Engineer: A tryptophan stands out on the helix of our target, a cystatin domain-containing protein from Fagaceae. Facing it is a 93-residue minibinder.

Target: MKALNCFYLLSLLTLSLYATAMGGTGVFLDKGGWQPIRDVKDPFIQTLGWISVTQHNKRTGPPLSFVEVFKADIRKDKGTYYRVDLTAKDRLVSKKYQAIILELEEGLDLMSFTPLGR

Starting binder: SEEFRRLAEFALRQAERAEDPEDRDEFMIRYHFFRMIAAREARGLLDEGLAELAREIHRAARGGAPRFSPETRRKMRRYERRLRREYAERLLQ

Predicted complex (target, then binder):
């Protein structure tokens, strides 16, 4: 992917990936304050899941195939954070993951991407 | 209107056919963008600025090229930031 050839919706994804690759340093707040998102099937929330998997894939291999978000939460505390529980396929096996995403002015930054047991 | 839903499906088909991973990602971004616009339209939340941007993207995409002009990309970034802010505000109310 060429940095000079970034597209702006793609640059949401690309800029966030660049920020993360260049050393994103955010500290997650693990205390309360998460509010459940009622409509997890909202396309915005599903897109957050897709972005999370795409950013994860660029940092690591092998690539995962995004399937769906099935639970999501939002937190506003000196920034806006999303926490999404998603299903993605590792090759042919569906596995569950939790991603935490920070909203920045320039884009979305994947702060963590961890397996949910099983 | 079904226009944005059809644009999303068209973008998905283009992503499925793309051989270059970066082109595939570009088409998937369009797919997700048009789905968000369609959902907002269905809720009566689509404002004139977002509708015009989506139509502008539609006109640019009819040629099948995977890339948009710098002007179009600047407009997309501006409205993307607005969409994120509005969505977060809605969820926290």
């Amino acid at each position: 992917m060429k940095a000079l050839n970034c597209f702006y919706l793609l640059s949401l994804l690309t800029l966030s990936l660049y920020a993360t690759a260049m050393g994103g340093t955010g500290v997650f707040l693990d205390k309360g304050g998460w509010q459940p998102i009622r409509d997890v099937k909202d396309p915005f929330i599903q897109t957050l899941g897709w972005i999370s998997v795409t950013q994860h894939n660029k940092r690591t291999g092998p690539p995962l195939s995004f399937v769906e978000v099935f639970k999501a939460d939002i937190r506003k505390d000196k920034g806006t954070y999303y926490r999404v529980d998603l299903t993605a396929k590792d090759r042919l096996v569906s596995k569950k993951y939790q991603a935490i995403i920070l909203e920045l002015e320039e884009g979305l930054d994947l702060m963590s991407f961890t397996p949910l047991g099983r | 209107s079904e226009e944005f839903r059809r644009l999303a499906e068209f973008a998905l088909r283009q992503a499925e056919r793309a051989e270059d991973p970066e082109d595939r990602d570009e088409f998937m971004i369009r797919y997700h963008f048009f789905r968000m616009i369609a959902a907002r339209e269905a809720r009566g939340l689509l404002d004139e600025g977002l509708a015009e941007l989506a139509r502008e993207i539609h006109r640019a995409a009819r040629g099948g090229a995977p890339r948009f002009s710098p002007e179009t990309r600047r407009k997309m970034r501006r409205y993307e930031r607005r969409l994120r802010r509005e969505y977060a505000e809605r969820l926290l109310q």

Analyst: All the structures and binding outcomes here are computed; none is measured. Each step is compared with the template, the best design so far.

Engineer: Start with R35W and R77F. Binder R35 rests on target P43, and R77 hydrogen-bonds to target Y8. Gain, loss, or wash?

Analyst: A predicted loss, with no reliable placement of the binder. Two charged side chains turn aromatic, and phenylalanine cannot make that hydrogen bond, but either change could be responsible.

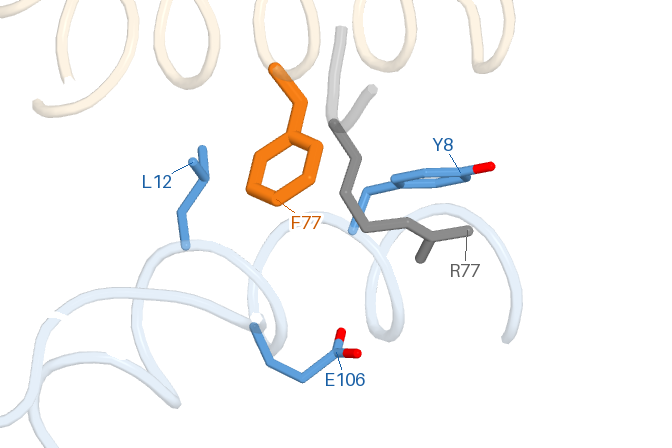
R77F near target Y8, L12 and E106, with the old side chain gray, the new orange and target residues blue. These views use one predicted model apiece and draw its polar contacts as dashes; the description keeps to bonds found in a majority of the models.

Engineer: Binder R67, in a loop, grazes target N5, while R81 meets target E105. Do R67Y and R81Q improve affinity?

Analyst: No, predicted affinity is poorer. The docking is uncertain, so contacts cannot explain why.

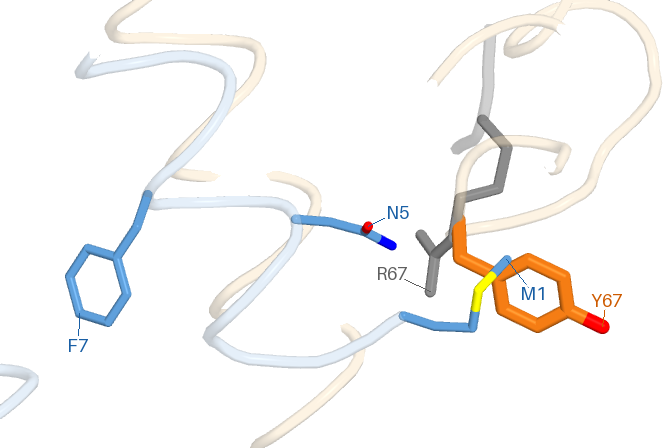
R67Y beside target M1, N5 and F7.

Engineer: Binder E22 hydrogen-bonds to the backbone of target M1, and E80 skims target Y8, L9 and L12. Are E22I and E80P a help, a hindrance, or neither?

Analyst: A hindrance, as modelled, with no settled pose. Isoleucine's side chain cannot hydrogen-bond, and proline may disrupt binder helix 4.

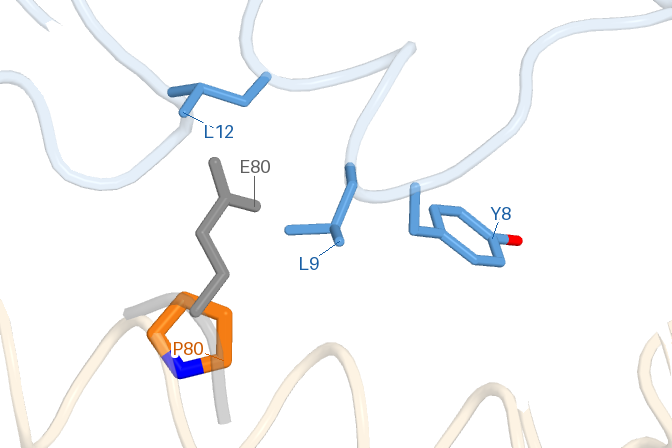
E80P overlaid on the earlier pose, near target Y8, L9 and L12.

Engineer: Binder R73 lies against target F7 and Y8, and R90 brushes target D42. What do R73K and R90K do to binding?

Analyst: Predicted binding weakens, and the placement is unclear. Both charges survive, so arginine's reach or shape may matter at one of these positions.

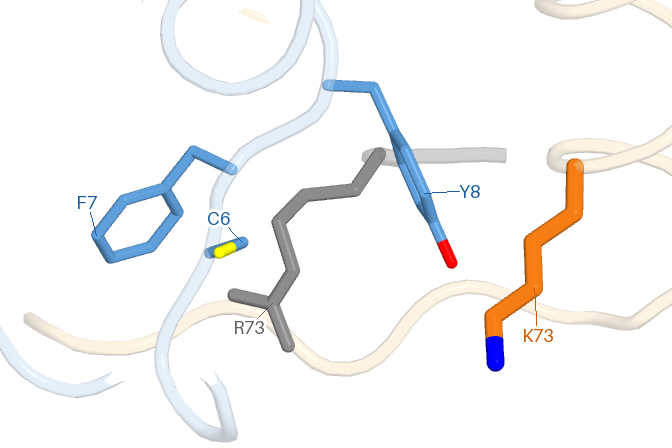
R73K overlaid on the earlier pose, near target C6, F7 and Y8.

Engineer: On binder helix 2, D25 forms a salt bridge with target K58, and M36 touches target P43 and F44. With D25E and M36Q, is binding tighter or looser?

Analyst: Far tighter in the prediction, and this becomes the template. E25 keeps the bridge and also reaches target W50 and T54. Q36 keeps methionine's contacts and adds a hydrogen bond to target T47. The longer acid and the new amide may both contribute.

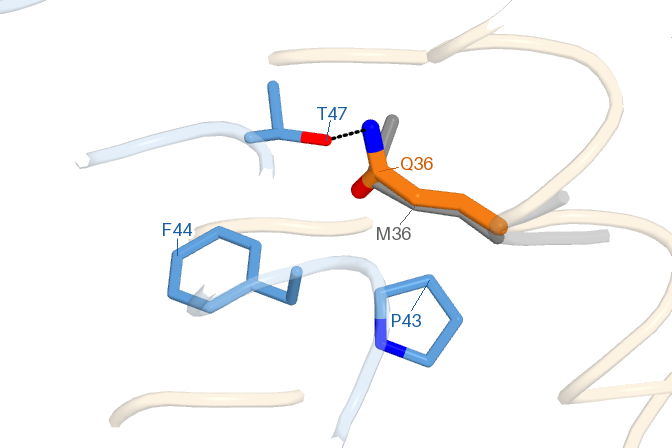
M36Q beside target P43, F44 and T47.

Engineer: On binder helix 4, Y87 contacts target D42, F44 and I45, and L91 contacts target I37 and I74. How do Y87W and L91W change affinity?

Analyst: They are predicted to lower it. W87 loses target I45, while W91 leaves target I74 and lies against I37, D39, D42 and I45. The binder shifts, and its R43 loses a salt bridge to target D39. Together the rings may be too bulky.

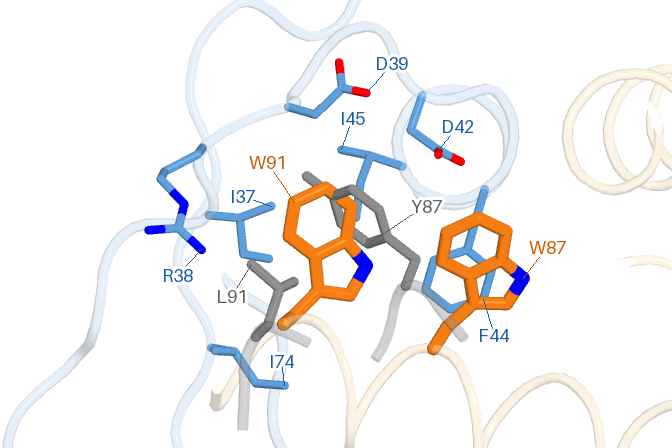
Y87W and L91W among target I37, D39, D42, F44, I45 and I74.

Engineer: Binder I29 sits against target W50, and R35 against target P43. I29T with R35M: gain, loss, or wash?

Analyst: A predicted gain, and both enter the template. T29 only grazes W50, and M35 stays on P43. An uncharged methionine may suit the proline ring, though neither change is tested alone.

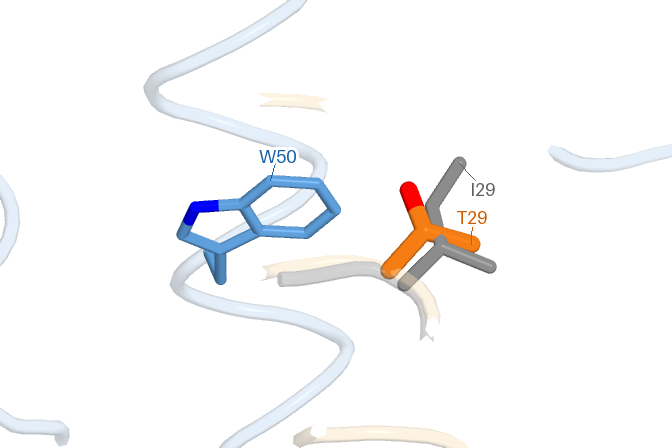
I29T beside target W50.

Engineer: Binder E25 touches target W50 and T54 and pairs with K58, while binder R77 now lacks a steady partner. Do E25K and R77I improve affinity?

Analyst: No, computed affinity is far poorer, with no dependable pose. Lysine at 25 plausibly repels target K58.

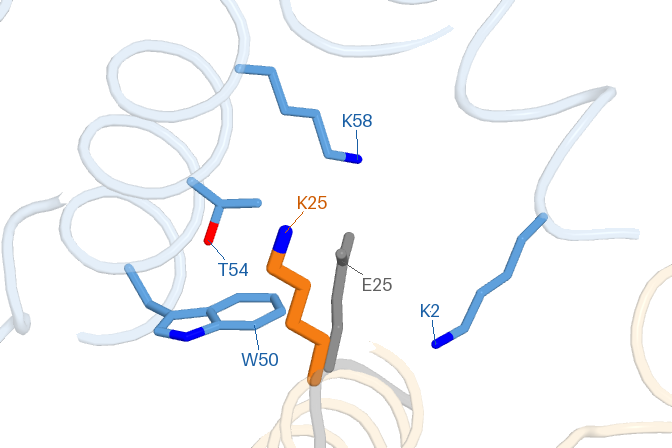
E25K overlaid on the earlier pose, near target W50, T54 and K58.

Engineer: E25M replaces that same glutamate, and comes with A88P, where alanine lightly touches target I74, T80, Y82 and E103. Help, hindrance, or neither?

Analyst: A large predicted hindrance, with uncertain docking. Methionine cannot form the salt bridge, and proline may distort helix 4. Either could suffice.

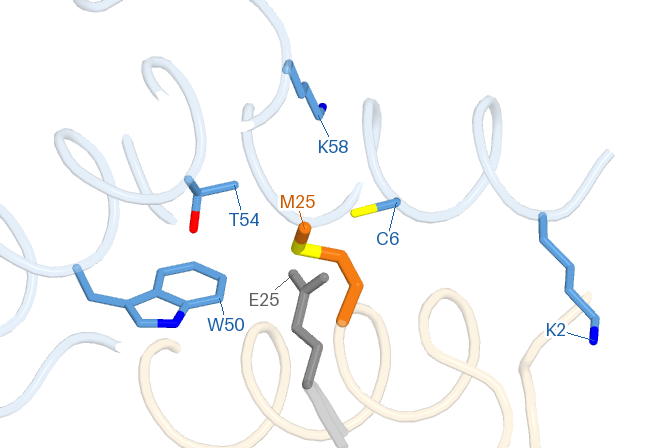
E25M near target W50, T54 and K58.

Engineer: Binder D23 has no stable contact, while Q36 touches target P43 and F44 and hydrogen-bonds to T47. What follows from D23Q and Q36M?

Analyst: Modelled binding becomes far weaker, without a clear pose. Restoring methionine removes the amide, which suggests the T47 bond matters, although D23Q may share the blame.

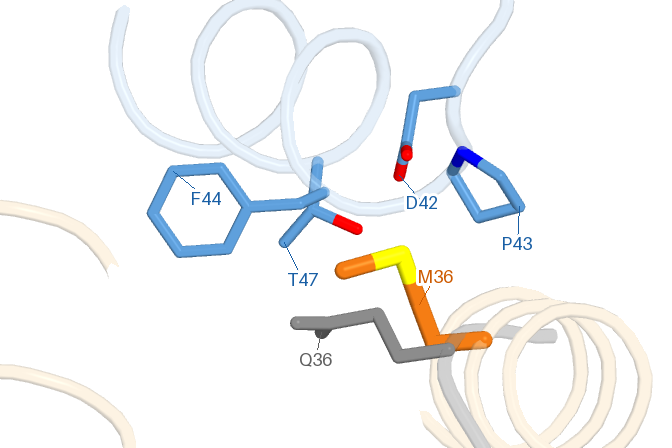
Q36M overlaid on the earlier pose, near target P43, F44 and T47.

Engineer: Binder L91 leans on target I37 and I74. Does L91V alone bind more tightly or more loosely?

Analyst: More tightly, by prediction, so it joins the template. V91 keeps only I74, and binder Y87 trades target D42 for Y82. The smaller side chain may let this end of the helix settle better.

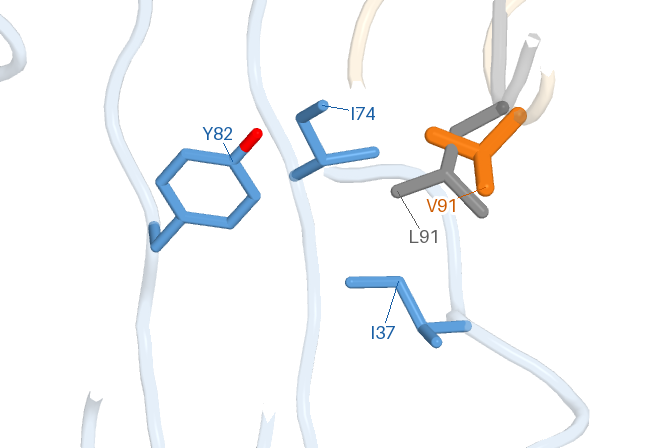
L91V beside target I37, I74 and Y82.

Engineer: Neither M76 nor E89, on binder helix 4, consistently touches the target. How do M76L and E89R change affinity?

Analyst: They sharply lower predicted affinity, and no trustworthy pose emerges. The contacts don't explain it.

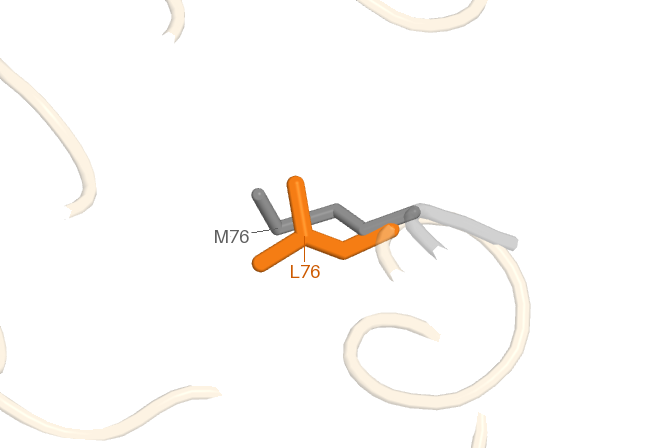
M76L overlaid on the earlier pose, with no target residue close enough to draw.

Engineer: Binder R40 in helix 2 and E52 in helix 3 also lack steady contacts. R40M with E52D: gain, loss, or wash?

Analyst: A large predicted loss. The binder docks differently, with M40 against target T14 and F44 and D52 still unengaged. The added hydrophobic side chain may encourage a poorer arrangement.

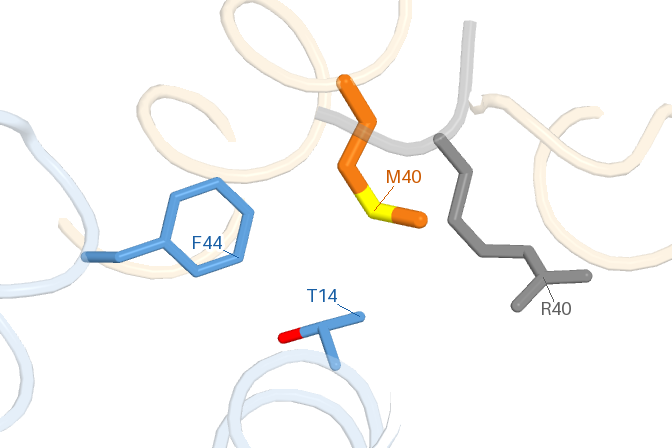
R40M near target T14 and F44, with the old binder overlaid on the new pose.

Engineer: Binder E19, in a loop, and E48, in helix 3, have no regular target partners. Do E19R and E48P improve affinity?

Analyst: No, expected affinity is about equal, so the template stays. Neither new residue engages the target, which probably explains the tolerance.

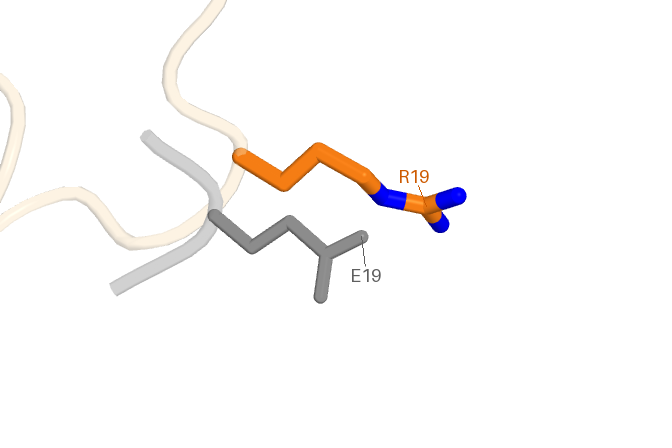
E19R, with no target residue close enough to draw.

Engineer: Binder M28 rests on target W50, and A88 skims target I74, T80 and Y82. Your verdict on M28I with A88G?

Analyst: A large hindrance in the prediction, with the placement unresolved. Branched isoleucine may fit the tryptophan less well than flexible methionine, or glycine may loosen helix 4.

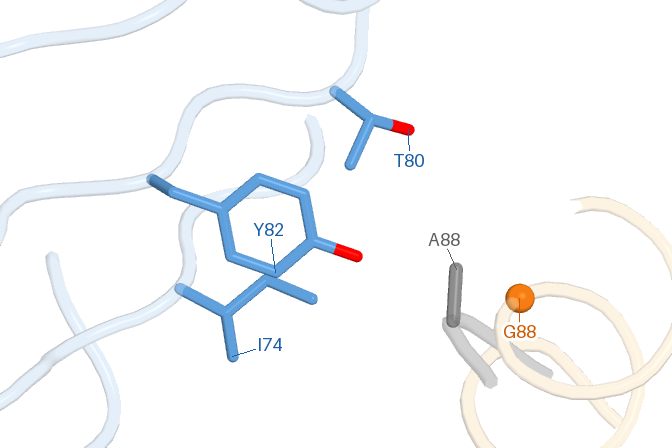
A88G overlaid on the earlier pose, near target I74, T80 and Y82.

Engineer: Binder R84 forms a salt bridge with target E103 and touches F44, G107 and L108. Binder Y87 meets target F44, I45 and Y82. What do R84K and Y87L do to binding?

Analyst: Computed binding becomes far weaker, with no convincing pose. Lysine lacks arginine's broad, flat tip and leucine lacks tyrosine's ring, so the fit around target F44 may suffer from either.

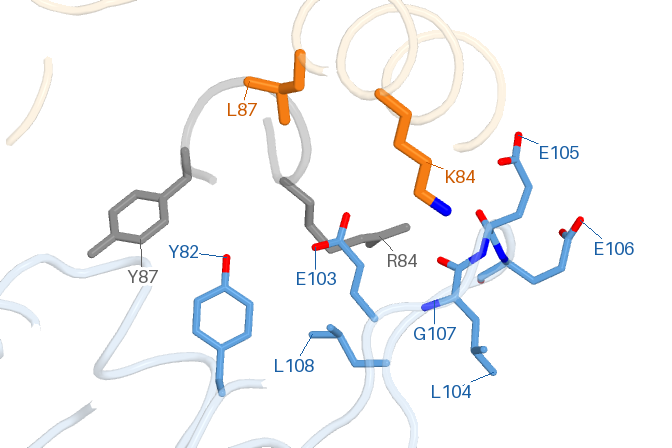
R84K and Y87L overlaid on the earlier pose, near target Y82, E103, G107 and L108.

Engineer: Which design comes out best?

Analyst: The one carrying D25E, I29T, R35M, M36Q and L91V. It is predicted to bind far better than the start, with a confidently modelled interface.

Final binder: SEEFRRLAEFALRQAERAEDPEDREEFMTRYHFFMQIAAREARGLLDEGLAELAREIHRAARGGAPRFSPETRRKMRRYERRLRREYAERVLQ

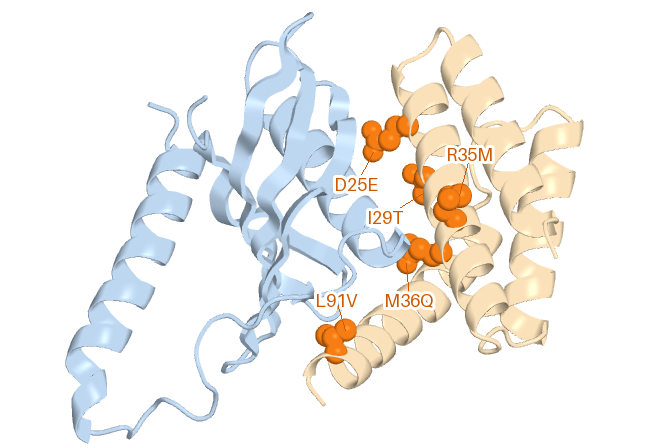
The final complex, with the target pale blue, the binder pale orange and side chains that differ from the start as orange spheres.

Engineer: So what does this target want from a binder?

Analyst: The predictions favor two contacting helices. Binder helix 2 follows the target's helix, with glutamate at 25 reaching target K58, methionine at 28 on target W50, and histidine at 32 and glutamine at 36 hydrogen-bonding to target T47. Nonpolar binder M35 and A39 cover target P43, and binder R43 pairs with target D42.

On helix 4, they favor arginine at 84 for target E103 and F44, tyrosine at 87 among target F44, I45 and Y82, and a compact valine at 91, which joins binder L92 against target I74.

They disfavor losing the acid at 25 or the amide at 36, paired tryptophans at 87 and 91, and proline or glycine in helix 4. Only L91V is tested alone, so the other preferences are inferred from paired changes and modelled contacts. Even residues without steady target contacts deserve care, since changing them can sharply weaken predicted binding.